Review of a minibinder against a Paenibacillus winged helix-turn-helix regulator

A tryptophan near the target's C-terminus offers a broad aromatic face at one end of a helical, methionine-rich site. The target is a winged helix-turn-helix transcriptional regulator from Paenibacillus, and the binder is a 79-residue minibinder with three helices. All structures and outcomes here are model predictions, and none comes from an experiment.

Target sequence: MIGGRWKMRIMYQLTRQEVIRYGELKRRIPNITHKVLSSKLKELEESNIVNRKEYRQTPPRVEYSLTPRGRTLMPILEAMCKWGMHNLPK

Starting binder: SVRRLLRRARRLLRRVRRDVRRDAGDEPFARGTFYTLEVMERRARRSPRSPAAAPTLILILTLASAFRRALFGGSDDDD

Backbone model:
Amino acid sequence: MIGGRWKMRIMYQLTRQEVIRYGELKRRIPNITHKVLSSKLKELEESNIVNRKEYRQTPPRVEYSLTPRGRTLMPILEAMCKWGMHNLPK
Amino acid sequence: SVRRLLRRARRLLRRVRRDVRRDAGDEPFARGTFYTLEVMERRARRSPRSPAAAPTLILILTLASAFRRALFGGSDDDD
Repeated sequence: MIGGRWKMRIMYQLTRQEVIRYGELKRRIPNITHKVLSSKLKELEESNIVNRKEYRQTPPRVEYSLTPRGRTLMPILEAMCKWGMHNLPK
Repeated sequence: SVRRLLRRARRLLRRVRRDVRRDAGDEPFARGTFYTLEVMERRARRSPRSPAAAPTLILILTLASAFRRALFGGSDDDD
């Protein structure tokens, strides 16, 4: 299933907060299921946009952050979005 | 050459437009970002002899590829 809208929401949250725990990320994206969030995070990790760090503790702690590639890309995309939205016809 | 870059940019943006319409719908982030890329290509196409045309087209190719990869996840068609 194609889910570009969920990926954009995940990436947006990661630009606002340098590091975020899985549970908090799920809470911040209304209506996302565990299955979808987990799947999209894996896709973003595979594309080298998101970094996943697991801490070996009890209970296990998993954190997500933007990779250097993601951290440089997102401000550029955000600027282009802001410009485009202000300049759309209508 | 600028003509070759124009063809590549138009082809890529046509593909991205399909992806945005099918997969992102009216999502403001995708719609606004794509419109900016479209405006950049249109300006380069209208002034192909400008010293800015080739650098602008290279930037479009780079950013549109990154945008497509980040939003839609699949590999390109081996372009």

In the starting model, binder helix 2 lies along the target from Leu77 past Trp83 to Pro89. Helix 3 meets target Met8, Met11, Leu73, Ile76 and Met80, and binder Glu27, in a loop, forms a salt bridge with target Arg9. Each step mutates the best binder so far, called the reference, and is compared with it.

Step 1. Binder Phe29 to Gln in helix 2 is paired with Phe72 to Asp in helix 3. Phe29 sits among target Met8, Met74, Leu77 and Cys81, while Phe72 has no consistent partner. The variant is predicted to bind more weakly and is dropped. It cannot be placed reliably on the target. A polar amide probably suits the greasy pocket poorly, though the new Asp may also contribute.

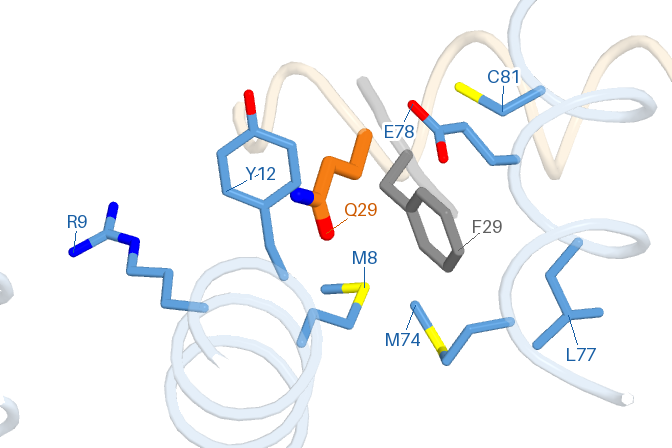
Phe29 to Gln, overlaid on the reference pose, with the old side chain gray, the new one orange, and target residues including Met8, Met74, Leu77 and Cys81 blue. Here and below, any dashes link polar atoms that lie close in one sampled model; the text follows the consensus of the predictions, so the two can differ.

Step 2. The mutation is binder Thr36 to Met in helix 2. Thr36 hydrogen-bonds to the backbone of target Met80 and Gly84 and rests against Met80 and Trp83. The change is computed to be unfavorable, so Thr stays. No dependable binding geometry emerges. Met lacks the hydroxyl, and the lost hydrogen bonds are a likely cause.

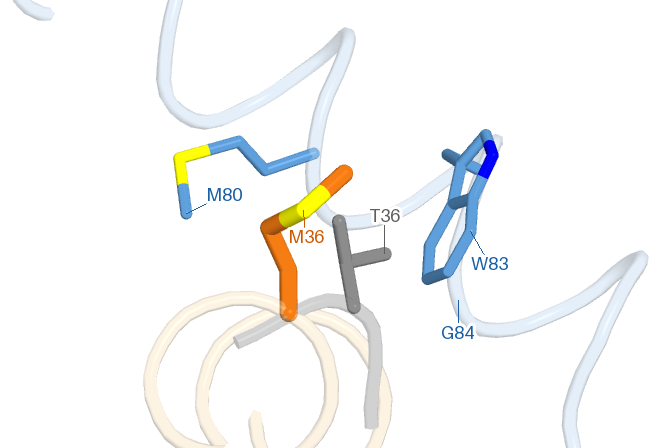
Thr36 to Met beside target Met80, Trp83 and Gly84.

Step 3. Binder Arg69 to Lys alters a helix 3 residue with no persistent target contact. Predicted binding is essentially unchanged, and the reference stands. Lys touches target Ser47 but lies near the like charge of the target's own Arg69, while binder Thr33 loses contact with target Cys81. These small effects may cancel.

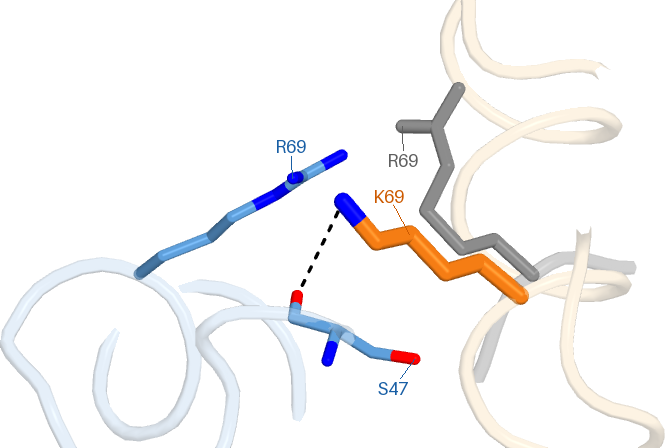
Binder Arg69 to Lys with target Ser47 and Arg69.

Step 4. Binder Thr36 to Ile replaces the side chain that hydrogen-bonds to the target backbone at Met80 and Gly84. This is expected to reduce affinity and is not kept. The variant's placement is uncertain. Ile retains the branched shape of Thr but is larger and has no hydroxyl, which suggests that branching alone is insufficient.

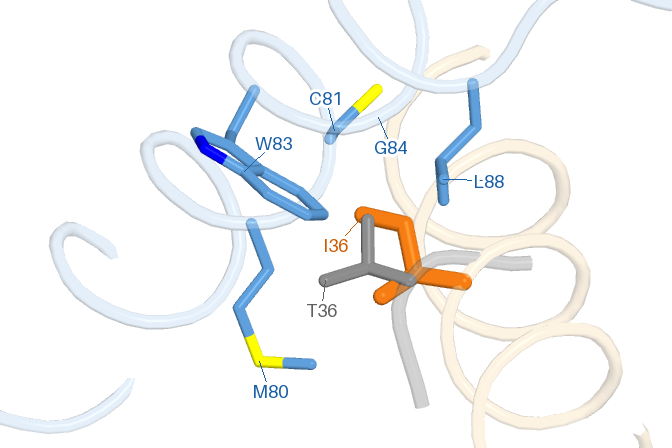
Thr36 to Ile among target Met80, Cys81, Trp83, Gly84 and Leu88.

Step 5. Binder Tyr35 to His changes a helix 2 ring that lies against target Trp83, Gly84, Asn87, Leu88 and Pro89. The variant is inferior by the score, and Tyr remains. The model settles on no clear arrangement. The smaller, more polar imidazole probably covers this broad patch less well.

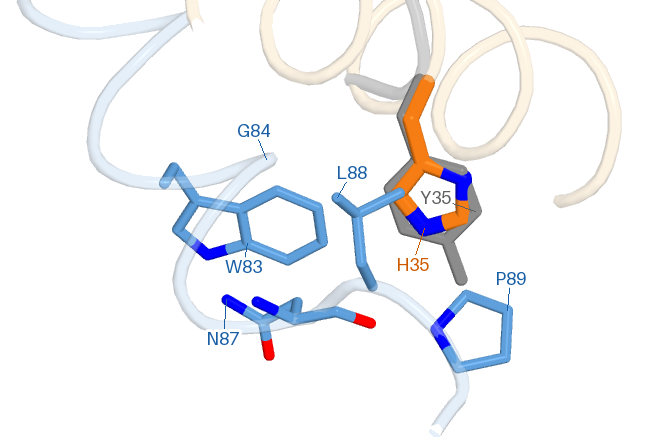
Tyr35 to His, superimposed on the reference pose, near target Trp83, Asn87, Leu88 and Pro89.

Step 6. Binder Phe29 to Leu and Ala30 to Asp alter neighbors in helix 2. Both original residues touch target Met8, and Phe29 also reaches Met74, Leu77 and Cys81. The pair is predicted to diminish binding and is discarded. New contacts cannot be assigned with confidence. Leu may underfill the pocket and Asp may bury a charge against Met8, but the two effects cannot be separated.

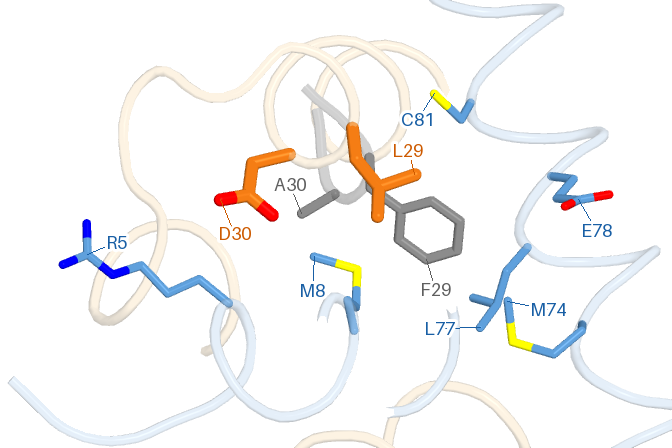
Phe29 to Leu and Ala30 to Asp, with target residues including Arg5, Met8, Met74 and Leu77.

Step 7. Binder Gly32 to Ile adds a side chain where helix 2 only grazes target Met80, Cys81, Gly84 and Met85. The variant is predicted to bind more weakly, so Gly is retained. The complex is poorly defined. The helices probably approach too closely here to admit a bulky, branched residue.

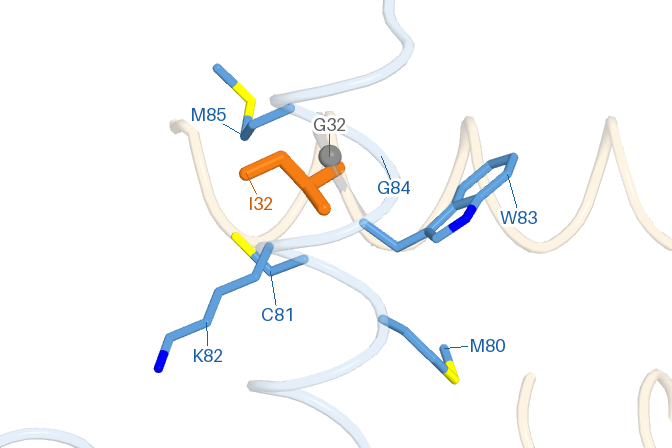
Gly32 to Ile, overlaid on the reference pose, facing target Met80 through Met85.

Step 8. Binder Tyr35 to Arg exchanges the ring beside target Trp83, Leu88 and Pro89 for a long, charged chain. The mutation is computed to be unfavorable and is set aside. It yields no trustworthy pose. Taken with the His result, this suggests that the patch prefers a large, neutral aromatic surface.

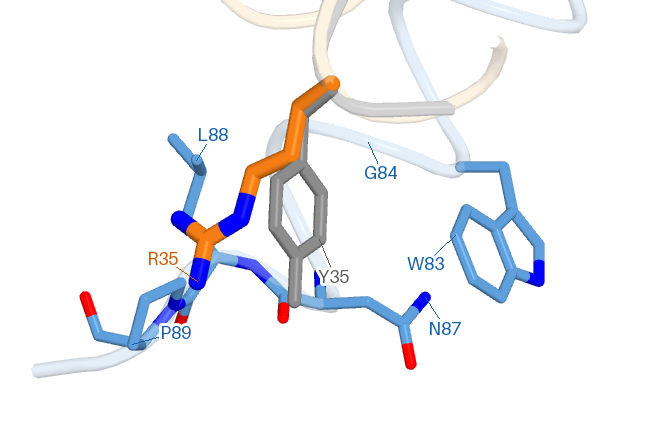
Tyr35 to Arg, placed on the reference pose, with target Trp83, Asn87, Leu88 and Pro89.

Step 9. Binder Ala70 to Ile enlarges a helix 3 residue that touches target Met11. The variant is predicted to bind more tightly and becomes the reference. Ile70 instead meets target Ile49 and Leu73, while binder Asp23 loses its contact with target Ile2. The larger side chain plausibly reaches hydrophobic surface that a methyl group cannot.

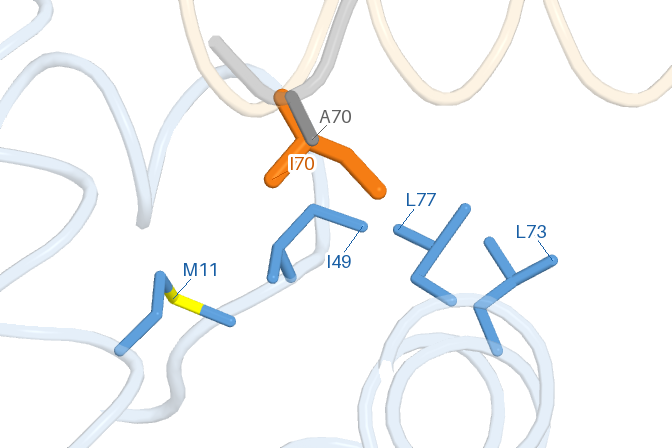
Ala70 to Ile among target Met11, Ile49, Leu73 and Leu77.

Step 10. Binder Tyr35 to His is now made alongside Ile70, again replacing the ring that spans target Trp83, Gly84, Asn87, Leu88 and Pro89. It is expected to reduce affinity and is not adopted. The binding mode is unresolved, as in step 5. The gain in helix 3 apparently does not relax the preference for Tyr here.

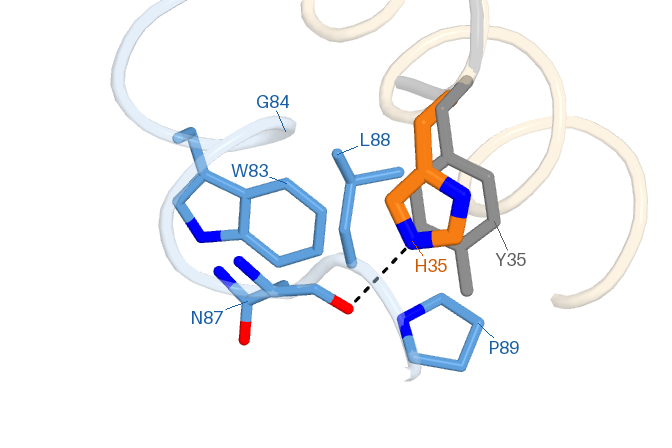
Tyr35 to His beside target Trp83, Gly84, Asn87, Leu88 and Pro89.

Step 11. Binder Arg3 to Glu reverses a charge in helix 1, at a position with no lasting target contact. The result is about level by the score, and Arg stays. Glu also finds no partner. Binder Leu71 gains a backbone hydrogen bond with target Gly4, while binder Glu27 parts from target Arg5 and Arg9, and binder Phe29 from target Met74. No direct contact explains these shifts.

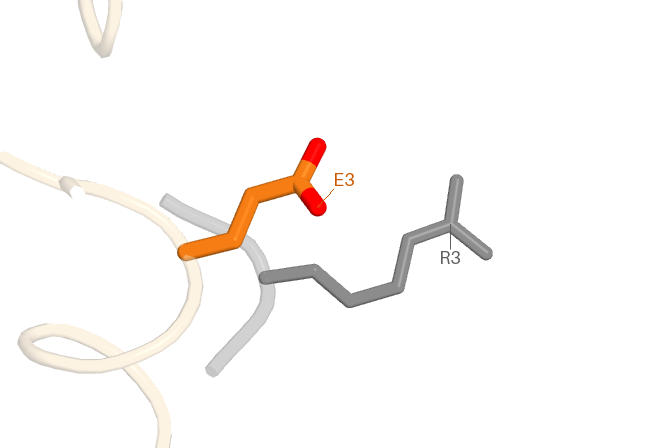
Arg3 to Glu, with no target residue near enough to show.

Step 12. The mutation is binder Asp23 to Met in helix 1. In the current reference, Asp23 touches target Met1 and hydrogen-bonds to its backbone. The variant is predicted to bind much more weakly and is dropped. Its position on the target is indeterminate. Losing a polar contact near the target's N-terminus may matter, but the contacts do not explain so large an effect.

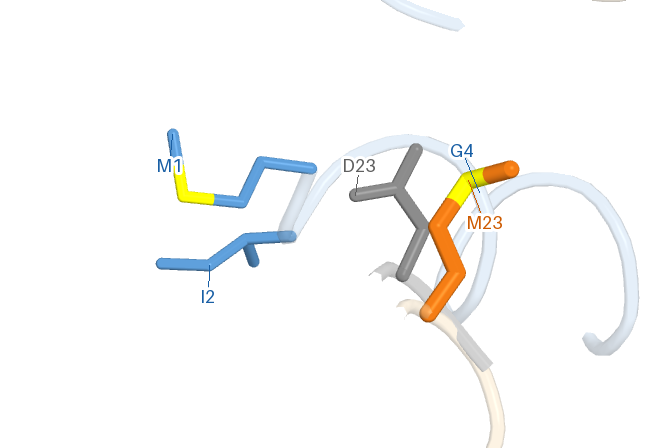
Asp23 to Met, superimposed on the reference pose, near target Met1, Ile2 and Gly4.

Step 13. Binder Ala24 to Arg in helix 1 accompanies Thr36 to Val. Ala24 brushes target Arg5 and Met8, and Thr36 bonds to the target backbone at Met80 and Gly84. The combination is computed to be strongly unfavorable and is discarded. No reliable complex is obtained. Val is close to Thr in size but lacks its hydroxyl, which fits steps 2 and 4, although a bulky positive residue near target Arg5 could also be responsible.

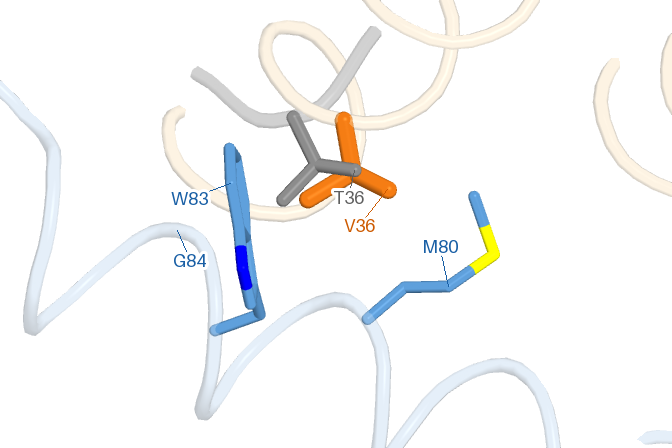
Thr36 to Val against target Met80, Trp83 and Gly84.

Step 14. Binder Arg22 to Tyr in helix 1 is combined with Ala66 to Gly in helix 3. Arg22 skims target Met1, and Ala66 rests against target Leu73. Predicted affinity is about the same, leaving the reference in place. Tyr22 remains marginal, Gly66 loses the Leu73 contact, and binder Glu27 separates from target Met8. Unless their effects offset, neither mutated position seems to contribute much.

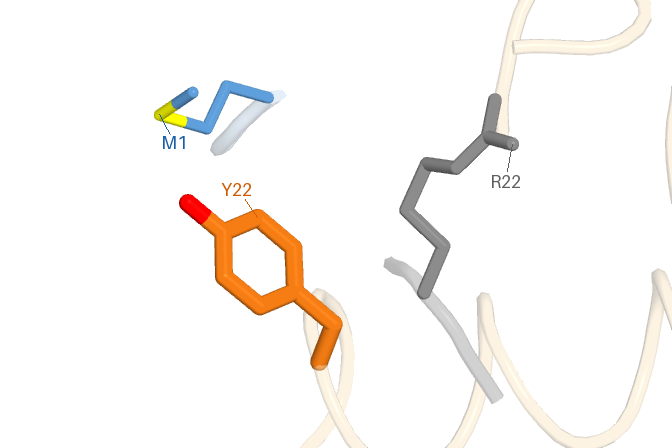
Arg22 to Tyr next to target Met1.

Step 15. Binder Gly32 to Ile is made in the Ile70 background, where Gly lightly touches target Met80, Cys81, Gly84 and Met85. The variant is far inferior by the score, and Gly stays. Once more the model cannot seat the binder with confidence. As in step 7, crowding between the helices is the likely reason.

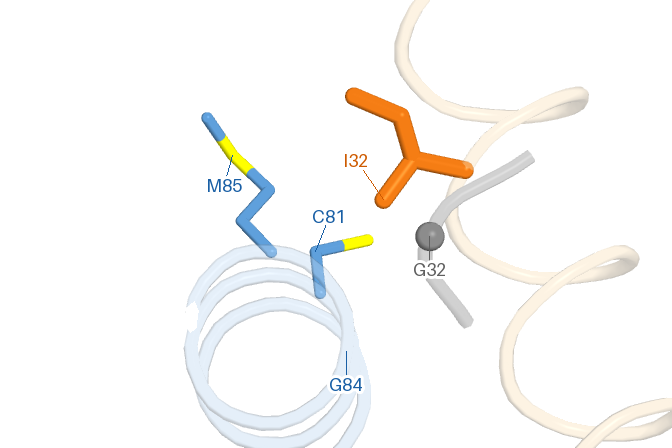
Gly32 to Ile opposite target Cys81, Gly84 and Met85.

Step 16. Binder Asp23 to Arg comes with Leu71 to Phe in helix 3. Asp23 contacts target Met1 and its backbone, and Leu71 leans on target Met8. The pair is predicted to boost binding greatly, and both mutations join Ile70 in the reference. Phe71 nestles among target Lys7, Met8, Met11 and Met74, and the Arg23 backbone hydrogen-bonds to that of target Gly4. Binder Ile70 gains a backbone hydrogen bond to target Lys7, although it and binder Ala66 leave target Leu73. Fuller packing by the ring is a plausible cause, but neither mutation is tested alone.

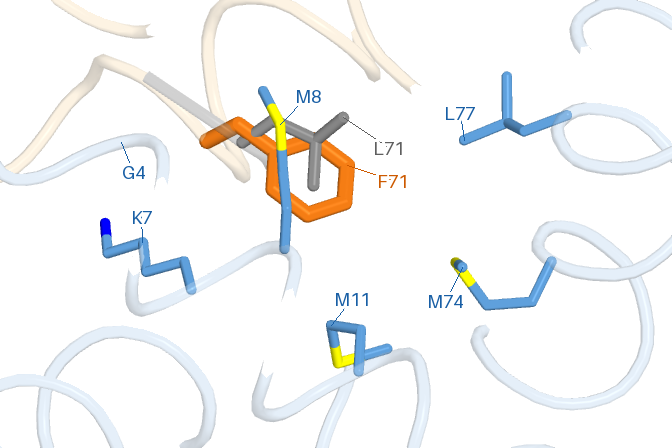
Leu71 to Phe amid target Gly4, Lys7, Met8, Met11, Met74 and Leu77.

Step 17. Binder Thr33 to Ser in helix 2 is paired with Leu63 to Tyr in helix 3. Thr33 bonds to the backbone of target Leu77 and touches Met80 and Cys81, while Leu63 meets target Ile76 and Met80. The variant is expected to reduce affinity sharply and is not kept. Ser preserves the hydrogen bond but loses the packing. Tyr keeps Leu's partners and adds target Leu73, and binder Ala66 and Phe67 pick up target Leu73 and Leu77, respectively. The missing methyl, the bulkier phenol or both may outweigh these additions.

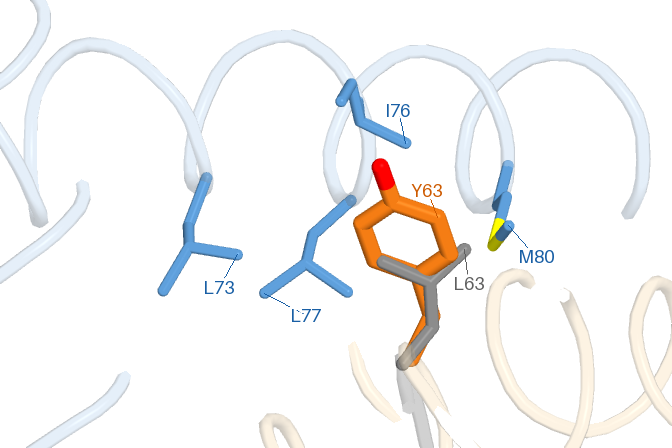
Leu63 to Tyr beside target Leu73, Ile76, Leu77 and Met80.

Step 18. Binder Arg23 to Phe and Phe71 to Trp are made together. Arg23 shares a backbone hydrogen bond with target Gly4, and Phe71 contacts target Lys7, Met8, Met11 and Met74. The variant is predicted to bind far more weakly, so the reference holds. Phe23 trades the bond for contact with target Met1, and Trp71 reaches only target Gly4 and Met8. Binder Ala24 and Glu27 lose target Met8, and the salt bridge to target Arg9 breaks. The indole may be too large for the pocket, though Phe23 could share the cost.

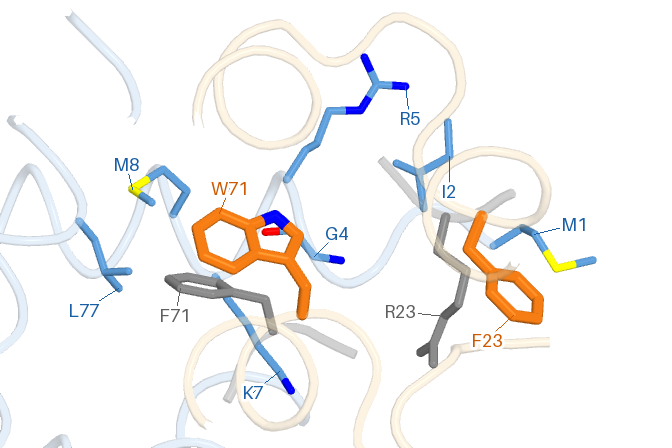
Phe71 to Trp and Arg23 to Phe, with target residues including Met1, Gly4, Lys7 and Met8.

Step 19. Binder Phe71 to Tyr adds a hydroxyl to the ring lying among target Lys7, Met8, Met11 and Met74. This is computed to be highly unfavorable, and Phe is retained. Tyr instead lies against target Gly4, Arg5 and Met8. Binder Ala24 loses target Met8, binder Phe29 loses target Met74, and the salt bridge to target Arg9 disappears. The pocket probably cannot accommodate a longer, more polar ring, consistent with the similar displacement of Trp.

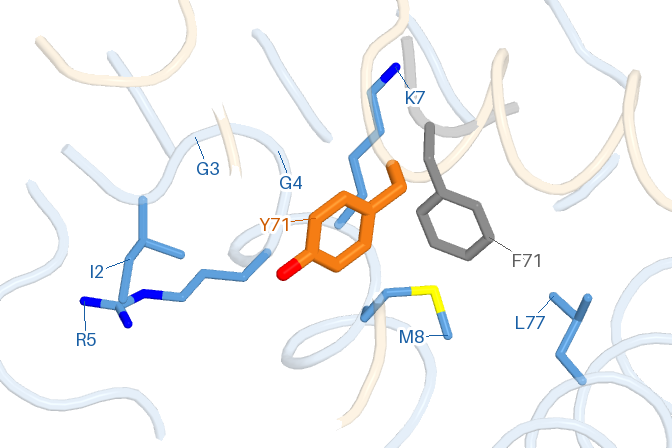
Phe71 to Tyr, with target residues including Gly4, Arg5, Lys7 and Met8.

The best design overall comes from step 16. It carries Asp23 to Arg, Ala70 to Ile and Leu71 to Phe, has a confidently modelled interface, and is predicted to bind far more tightly than the start.

Final binder: SVRRLLRRARRLLRRVRRDVRRRAGDEPFARGTFYTLEVMERRARRSPRSPAAAPTLILILTLASAFRRIFFGGSDDDD

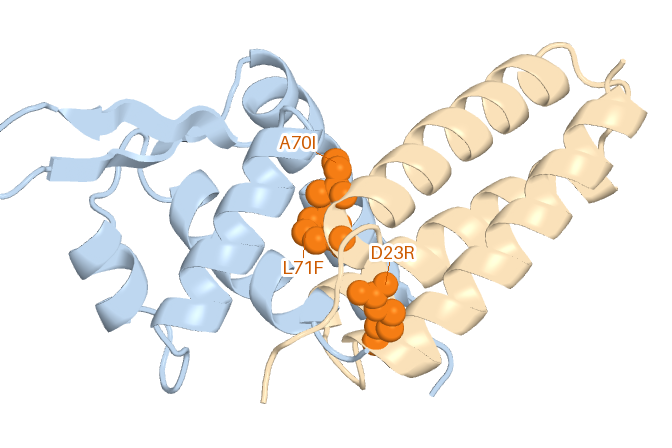
The whole final complex, with the target pale blue, the binder pale orange and the side chains that differ from the start as orange spheres.

On binder helix 2, the predictions favor aromatic residues flanking a closely fitted center. Tyr35 covers the patch around target Trp83 and is preferred to His or Arg. Thr36 offers a hydroxyl to the target backbone, and Gly32 appears to leave room for the helices to meet. Phe29 in its hydrophobic pocket, Ala30 and Thr33 are also worth keeping, although their evidence comes only from paired mutations.

On binder helix 3, the predictions favor nonpolar side chains of matched size: Ile70 near target Ile49, Phe71 among target Met8, Met11 and Met74 and, less certainly, Leu63. Binder Arg23 is supported only in company with Phe71, and its modelled contact runs through the backbone. Binder positions 3, 22, 66 and 69 appear tolerant of the mutations tried. The changes to avoid, by these predictions, are bulk at binder position 32, smaller or charged residues at 35, loss of the hydroxyl at 36, Met at 23, and Tyr or probably Trp at 71.